Scientist: The target is a response regulatory domain-containing protein from Pseudomonas, possibly just one domain of it: MKPRSLDIQRQILVLEDDPRQRELLTEILTEQGLNVVAVASSDDALAHMDTRGSDTKLVIADVNVPGMLDGLAFAQLAAASWPTVPFIIISGYIDQDLAILPRRAAFLPKPWGVDDLCQLVENLLPRR

The starting binder is a nanobody, numbered sequentially along its chain rather than by an antibody scheme: EVQLVESGGGLVQAGGSLRLSCVASGILVSELGLAWYRQPPGNERDWVATIYQRYIAYADSVKGRFTVSRDNAKNTLYLQMNSLEPEDTATYYCWDEKNKIWGQGTLVTVSS

Here is the predicted structure of the unmutated complex.
Amino acid sequence: MKPRSLDIQRQILVLEDDPRQRELLTEILTEQGLNVVAVASSDDALAHMDTRGSDTKLVIADVNVPGMLDGLAFAQLAAASWPTVPFIIISGYIDQDLAILPRRAAFLPKPWGVDDLCQLVENLLPRR
Amino acid sequence: EVQLVESGGGLVQAGGSLRLSCVASGILVSELGLAWYRQPPGNERDWVATIYQRYIAYADSVKGRFTVSRDNAKNTLYLQMNSLEPEDTATYYCWDEKNKIWGQGTLVTVSS
Repeated sequence: MKPRSLDIQRQILVLEDDPRQRELLTEILTEQGLNVVAVASSDDALAHMDTRGSDTKLVIADVNVPGMLDGLAFAQLAAASWPTVPFIIISGYIDQDLAILPRRAAFLPKPWGVDDLCQLVENLLPRR
Repeated sequence: EVQLVESGGGLVQAGGSLRLSCVASGILVSELGLAWYRQPPGNERDWVATIYQRYIAYADSVKGRFTVSRDNAKNTLYLQMNSLEPEDTATYYCWDEKNKIWGQGTLVTVSS
């Protein structure tokens, strides 16, 4: 069964520095028919958004990543420049950060399950 | 050694304005992700704004009223605060995103 053209155009940016977690997220999302671009640092994530931000339909960012910004600071800046892009923020401890999230954001606490990840993606990624 | 020193806080009436300064040493403000946070009395620190390169973001509660800027010649980050409300009363902190360094804070009190 060939992929649907809309799913090919539904690009997901994944910001995760752990190569095993990055590969796992990529595999899960690709099995859902999504086009995944995965980066290991906030600087690479910003560079991607500078060139492909209009094509990006969802960002999944681990808070604890290397670069000039952590993943939450990256998400805040990116959401200001691309306000229609939804975010999933992955973190171990997030109760205070909920008050400063971008408007279209959700937390996915660690440890996360595949079903919870996929549910958030469906909730944030529908055509609207 | 990286240091951030805030100044410009004080008492102001609701509807008034203040400009806060954050003077950096040991680093160049032009090269960093820098942020303003504030801590209302008896509460946790809240994010206010972040600037990095051409990107600037503001918390919804201050958008349109507060403006972040830099003066590279003075190595200083500014927070221009207009249309102040009593809810803006807090100690304001400058934060270096990379080096994880806070300034000492400057108190802003907005009276009704």

Where do the two meet?

Colleague: The target's site includes the helical residues Asp43, Leu46, Asp50, Ala73, Gln76, Leu77, Ala80 and Ile100, and a loop from Gly67 to Asp70, so it mixes hydrophobic and acidic side chains. The nanobody meets it through CDR2, CDR3 and some framework residues. All structures and effects here come from computation, not experiment.

Scientist: Each trial edits the nanobody and is compared with the running best, initially the starting design. Is the target predicted to be bound less tightly after Ala57→Ile?

Colleague: Yes, far less tightly. Ala57, in CDR2, rests against the target's Leu77, and with isoleucine no reliable complex emerges. A larger hydrophobic group might seem to suit a leucine, but there is probably no room for it.

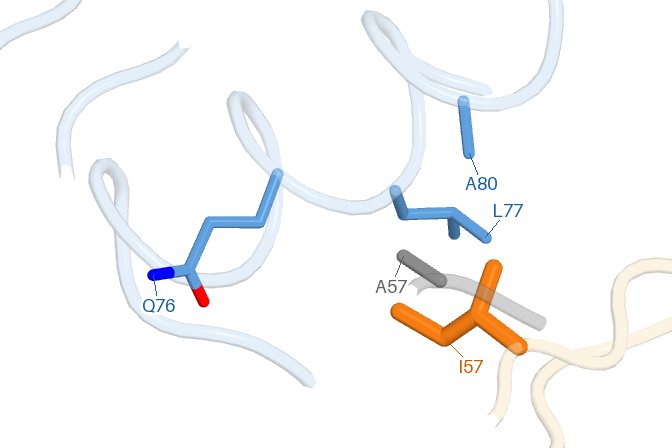
Ala57→Ile near the target's Gln76, Leu77 and Ala80, with the old side chain gray, the new one orange and target residues blue. In every panel, a dashed line is a polar contact in that particular model; only those that persist from model to model count as bonds in the text.

Scientist: Does the nanobody bind better in the model with Gly33→Ser?

Colleague: No, much worse. Gly33, in CDR1, only grazes the target's Leu69, and the serine variant has no dependable placement. Even a small side chain may crowd this spot, or the loop may need a backbone shape that glycine adopts most easily.

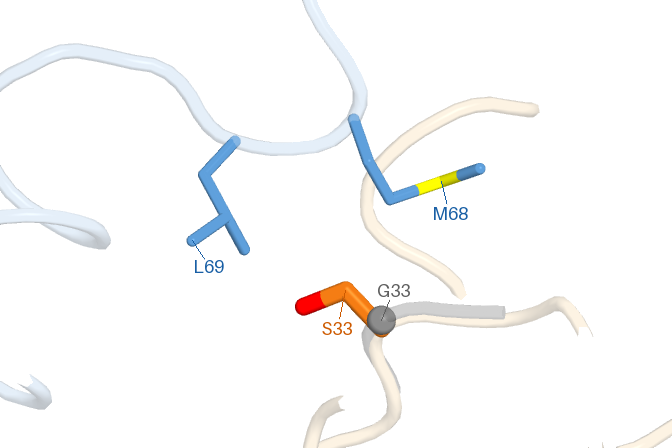
Gly33→Ser beside the target's Met68 and Leu69.

Scientist: Compare the Glu97→Leu variant with the running best: which is predicted to bind more tightly?

Colleague: Neither; they look equivalent. Glu97, in CDR3, lies against the target's Leu69, close to the like charge of its Asp70. Leucine removes that charge but only brushes the target's Leu69 and Ala73. Relief from repulsion and poorer packing may cancel out.

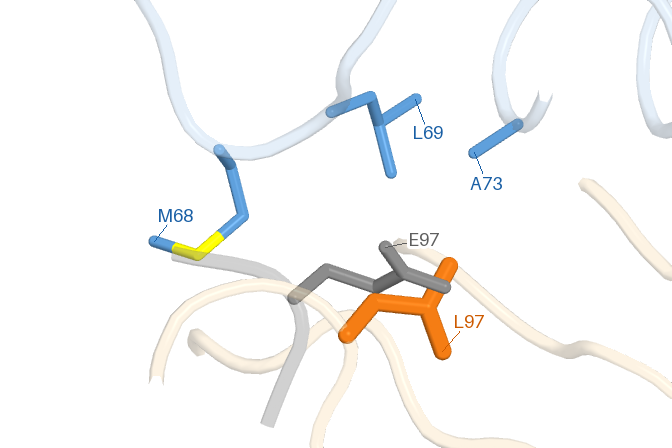
Glu97→Leu with the target's Met68, Leu69 and Ala73.

Scientist: Should we expect the target to be bound less tightly after Ile56→Trp?

Colleague: No, about equally tightly. At this CDR2 position, both side chains make only glancing contact with the target's Leu77 and Ala80. The nanobody's Tyr52 gains packing against that leucine, without evident benefit. The tryptophan's extra bulk seems to go largely unused.

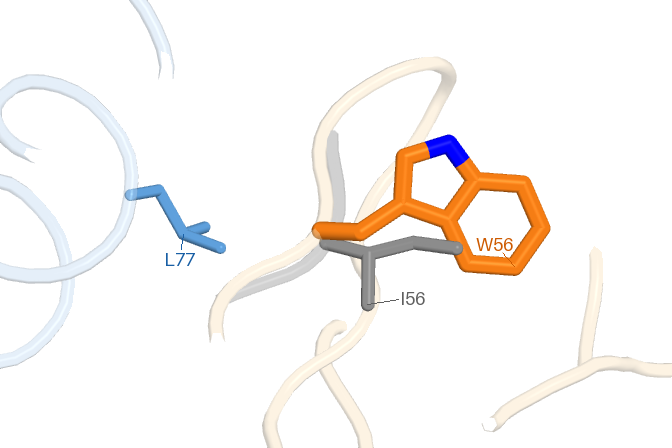
Ile56→Trp near the target's Leu77.

Scientist: Is predicted binding better with Leu32→Val?

Colleague: No, about the same. Leu32, in CDR1, just reaches the target's Met68, while the shorter valine makes no consistent contact. That light hydrophobic touch apparently contributes little.

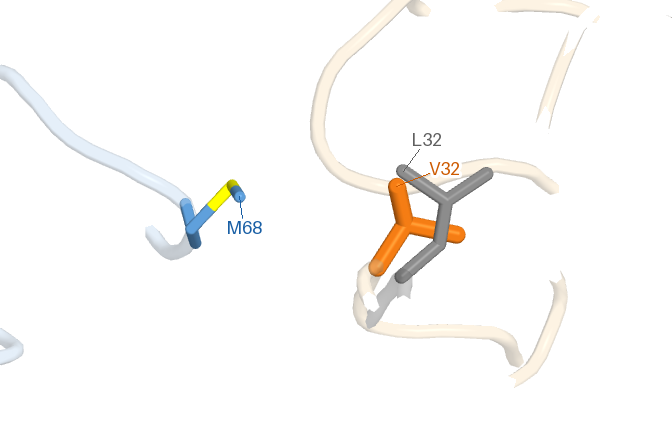
Leu32→Val near the target's Met68.

Scientist: Between the Tyr52→Met variant and the running best, which is modelled as the tighter binder?

Colleague: The running best, by a wide margin. Tyr52, in CDR2, hydrogen-bonds to the target's Asp43 and nestles against its Leu46, Met68 and Leu69. With methionine, the binding arrangement becomes uncertain. Methionine is hydrophobic but has neither the flat ring nor the hydroxyl, and either loss could matter.

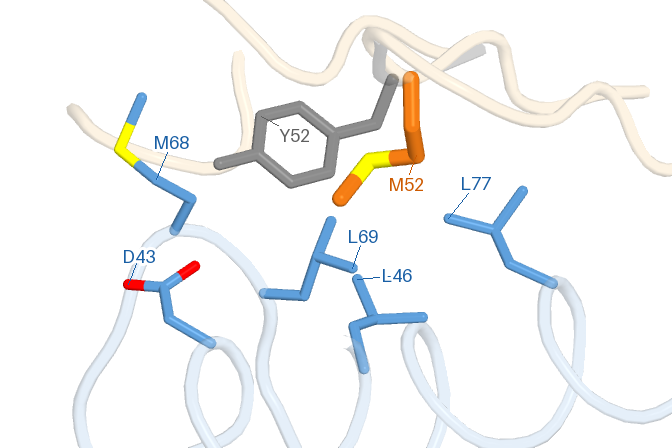
Tyr52→Met, laid onto the earlier design's pose, with the target's Asp43, Leu46, Met68, Leu69 and Leu77.

Scientist: Does the prediction have the target bound less tightly after Ala57→Asp?

Colleague: Yes, much less tightly. Alanine's contact with the target's Leu77 gives way to a complex that cannot be modelled with confidence. A carboxylate is a poor partner for leucine, but since isoleucine also fares badly, size may be the shared problem.

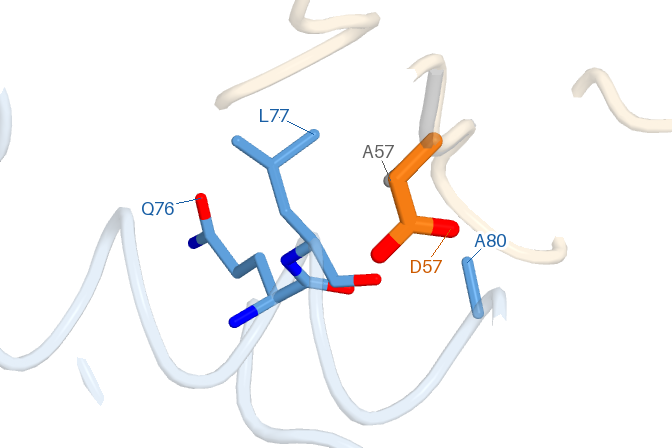
Ala57→Asp, laid onto the earlier design's pose, with the target's Gln76, Leu77 and Ala80.

Scientist: Is the nanobody expected to bind better with Ile56→Phe?

Colleague: No, about the same. Phenylalanine skims the target's Leu77 and Ala80, just as isoleucine and tryptophan do. This position appears to tolerate large hydrophobic groups without rewarding them.

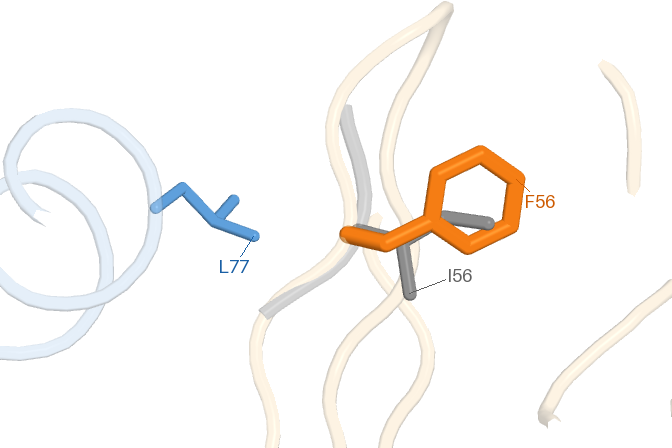
Ile56→Phe near the target's Leu77.

Scientist: Set the Tyr55→Ile variant against the running best: which has the tighter computed binding?

Colleague: The running best, by far. Tyr55, in CDR2, sits against the target's Leu46, Leu77 and Trp82 and hydrogen-bonds to its Asp50. The isoleucine variant finds no convincing position on the target. Its shorter, wholly nonpolar side chain probably cannot span that hydrophobic patch, and it offers the aspartate no hydrogen bond.

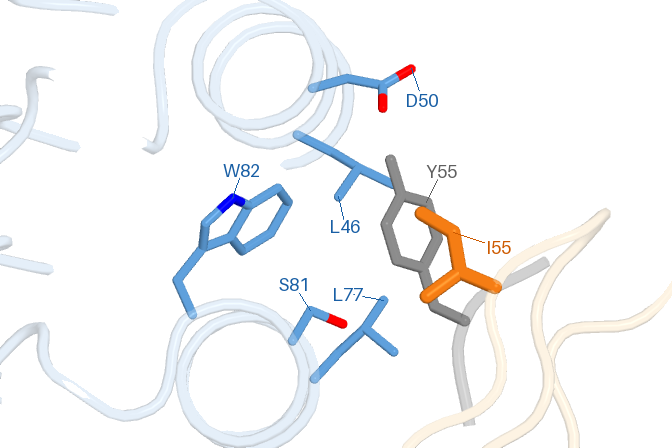
Tyr55→Ile among the target's Leu46, Asp50, Leu77, Ser81 and Trp82.

Scientist: Is the target bound less tightly in the model after Tyr52→Phe?

Colleague: Yes, far less tightly, and no trustworthy pose remains. Phenylalanine keeps the ring that suits the target's Leu46, Met68 and Leu69 and removes only the hydroxyl. That points to the hydrogen bond with the target's Asp43 as an important part of what tyrosine provides.

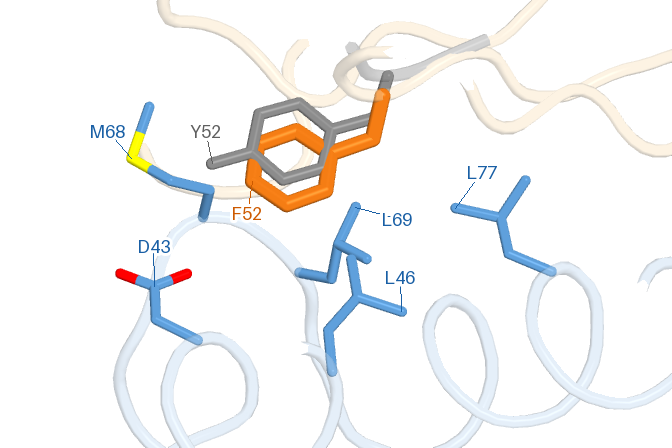
Tyr52→Phe with the target's Asp43, Leu46, Met68, Leu69 and Leu77.

Scientist: Does Tyr52→Arg give better predicted binding?

Colleague: No, much worse. Arginine could in principle pair with the target's Asp43, yet the model cannot settle on a complex. A long, charged side chain is presumably a poor substitute for the ring among the target's leucines and methionine, so offering the aspartate a donor seems insufficient.

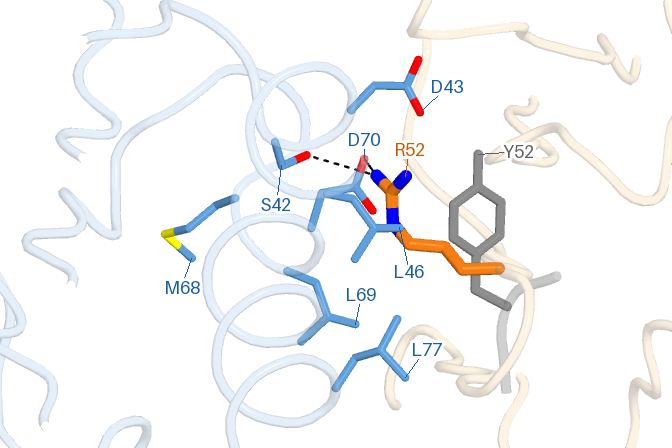
Tyr52→Arg with the target's Ser42, Asp43, Leu46, Met68, Leu69, Asp70 and Leu77.

Scientist: Which is expected to bind more tightly, the Thr50→Val variant or the running best?

Colleague: The running best, and the gap is large. Thr50, in CDR2, leans on the target's Leu77, while the valine variant cannot be placed reliably. Valine has almost the same shape and ought to suit a leucine, so the contacts don't explain this. Threonine's hydroxyl may help organize the nanobody itself.

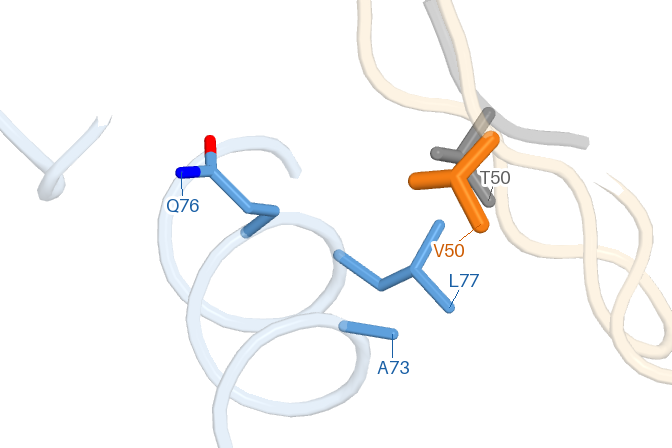
Thr50→Val beside the target's Ala73, Gln76 and Leu77.

Scientist: Is the target predicted to be bound less tightly after Ala57→Gly?

Colleague: No, more tightly, and this becomes the running best. Where alanine presses on the target's Leu77, glycine only brushes Leu77 and Ala80, and the nanobody's Tyr55 gains packing against the target's Asp50. Removing the methyl may let CDR2 settle more comfortably against the helices. That would fit the poor showing of both larger residues here.

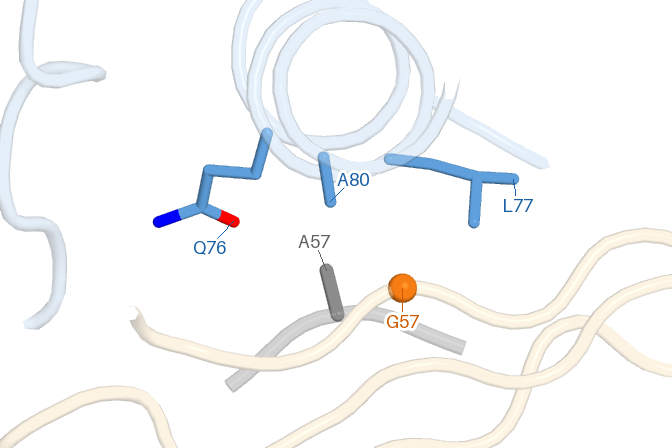
Ala57→Gly near the target's Gln76, Leu77 and Ala80.

Scientist: With Gly57 in place, does the nanobody bind better in the model with Arg54→Lys?

Colleague: Yes, better, so the lysine is carried forward too. At this CDR2 position, both residues form a salt bridge with the target's Asp50. Lysine's smaller charged tip may fit more easily, though the contacts show no difference that accounts for the gain.

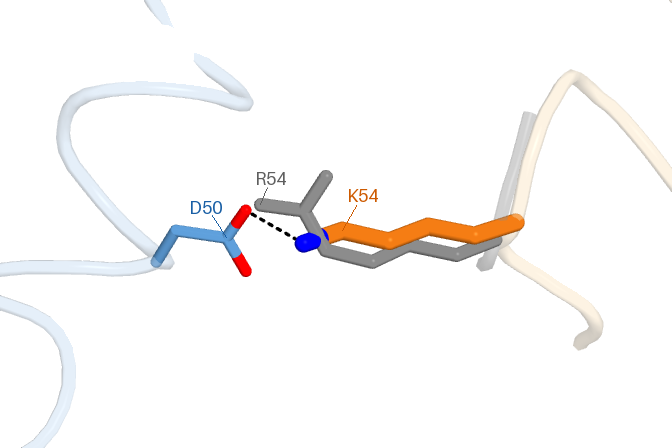
Arg54→Lys with the target's Asp50.

Scientist: Compare the Leu32→Asn variant with the running best: which is predicted to bind more tightly?

Colleague: The Leu32→Asn variant, which takes over as the running best. By now Leu32 has no lasting contact with the target. Asparagine lightly touches the target's Met68, while the nanobody's Lys98 loses a backbone-to-backbone hydrogen bond with that residue. This hardly explains an improvement. Since valine makes no difference here, polarity or an effect on loop shape may count for more than size.

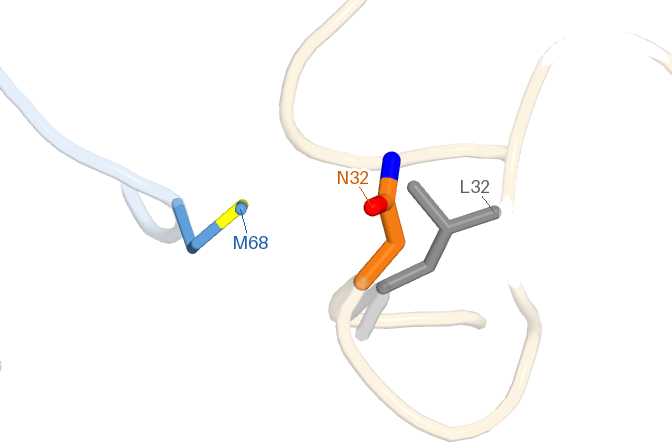
Leu32→Asn near the target's Met68.

Scientist: On this design, with Asn32, Lys54 and Gly57, should we expect the target to be bound less tightly after Glu97→Leu?

Colleague: Yes, far less tightly, although the same edit is neutral in the starting design. Glu97 now lies against both Leu69 and Ala73 of the target, still near its Asp70. Leucine keeps the Ala73 contact and loses Leu69. Glutamate may be better seated in this design and so costlier to replace. In neither setting does removing the apparent charge clash pay off.

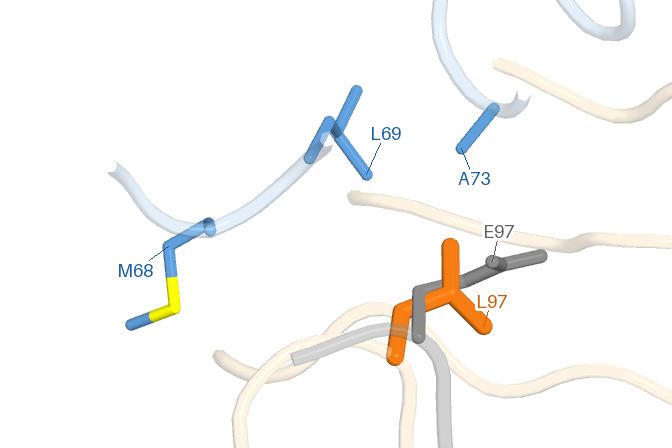
Glu97→Leu with the target's Met68, Leu69 and Ala73.

Scientist: Is computed binding better with Gly33→Val?

Colleague: No, much worse. Glycine scarcely meets the target's Leu69, whereas valine packs against both Met68 and Leu69. The nanobody's Trp47, Tyr52 and Tyr55 also gain contact with the target's Ile100, Leu77 and Trp82, respectively. But Tyr52 loses its hydrogen bond and packing with the target's Asp43, and Tyr55 its packing with Asp50. As serine hints, a side chain here seems to disturb the fit, and added hydrophobic contact does not compensate.

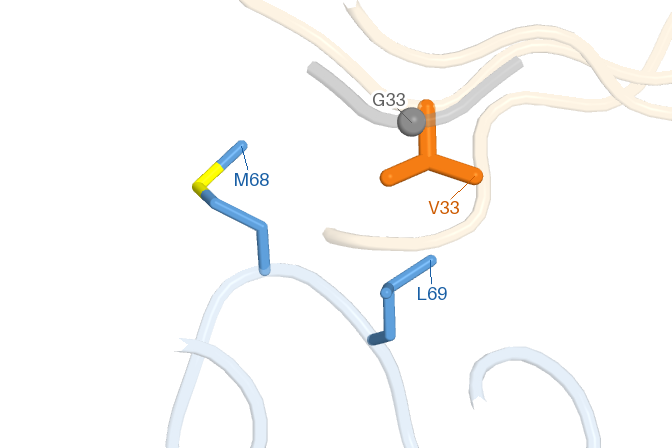
Gly33→Val beside the target's Met68 and Leu69.

Scientist: Of the Tyr52→Trp variant and the running best, which binds more tightly in the prediction?

Colleague: The running best, by a large margin. Tryptophan lies against the same target residues as tyrosine, namely Asp43, Leu46, Met68 and Leu69, but the hydrogen bond to Asp43 is gone. Taken with methionine, phenylalanine and arginine, this suggests that the site needs a ring and a precisely placed hydroxyl together.

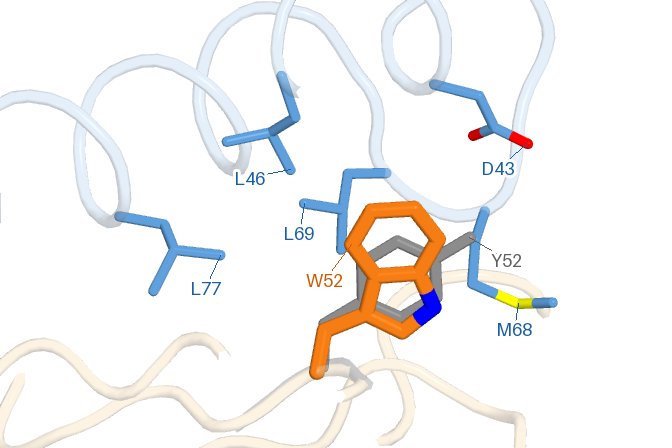
Tyr52→Trp with the target's Asp43, Leu46, Met68, Leu69 and Leu77.

Scientist: Which design is best overall?

Colleague: The one carrying Ala57→Gly, Arg54→Lys and Leu32→Asn. It is predicted to bind far better than the starting design, though confidence in its modelled interface is only moderate. Its sequence is: EVQLVESGGGLVQAGGSLRLSCVASGILVSENGLAWYRQPPGNERDWVATIYQKYIGYADSVKGRFTVSRDNAKNTLYLQMNSLEPEDTATYYCWDEKNKIWGQGTLVTVSS

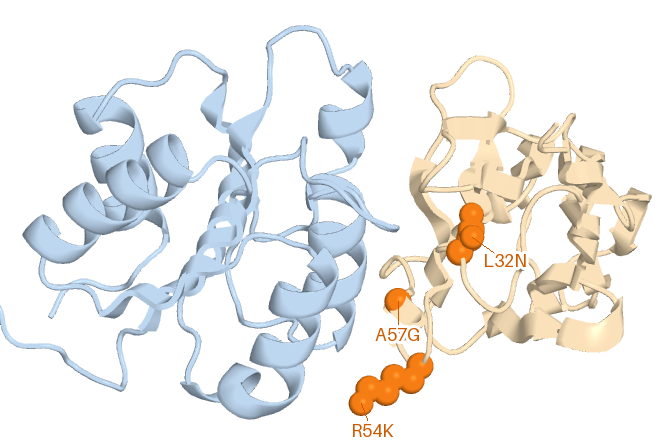
The whole final complex, with the target pale blue, the nanobody pale orange and the side chains that differ from the start as orange spheres.

Scientist: So what does this target want from a binder?

Colleague: The predictions favor an interface built around the nanobody's CDR2. Tyr52 and Tyr55 each lay a ring on hydrophobic target residues and hydrogen-bond to an aspartate, Asp43 and Asp50 respectively. Position 54 supplies a positive charge for the target's Asp50, with lysine preferred to arginine, and Thr50 is favored over valine against the target's Leu77.

Elsewhere on the nanobody, the predictions favor glycine at 33 and 57, asparagine at 32 and glutamate at 97, while position 56 accepts any of the large hydrophobic residues tried. In the final model, the nanobody's framework Trp47 rests on the target's Gln76, its Lys98 rests on Met68, and its Lys100 forms a salt bridge with Asp70, though no trial tests those residues.

They weigh against adding bulk at 33 or 57, replacing either tyrosine, or swapping Glu97 for leucine merely because it sits near another acid. Above all, they disfavor buying hydrophobic contact at the cost of the hydrogen bond to the target's Asp43.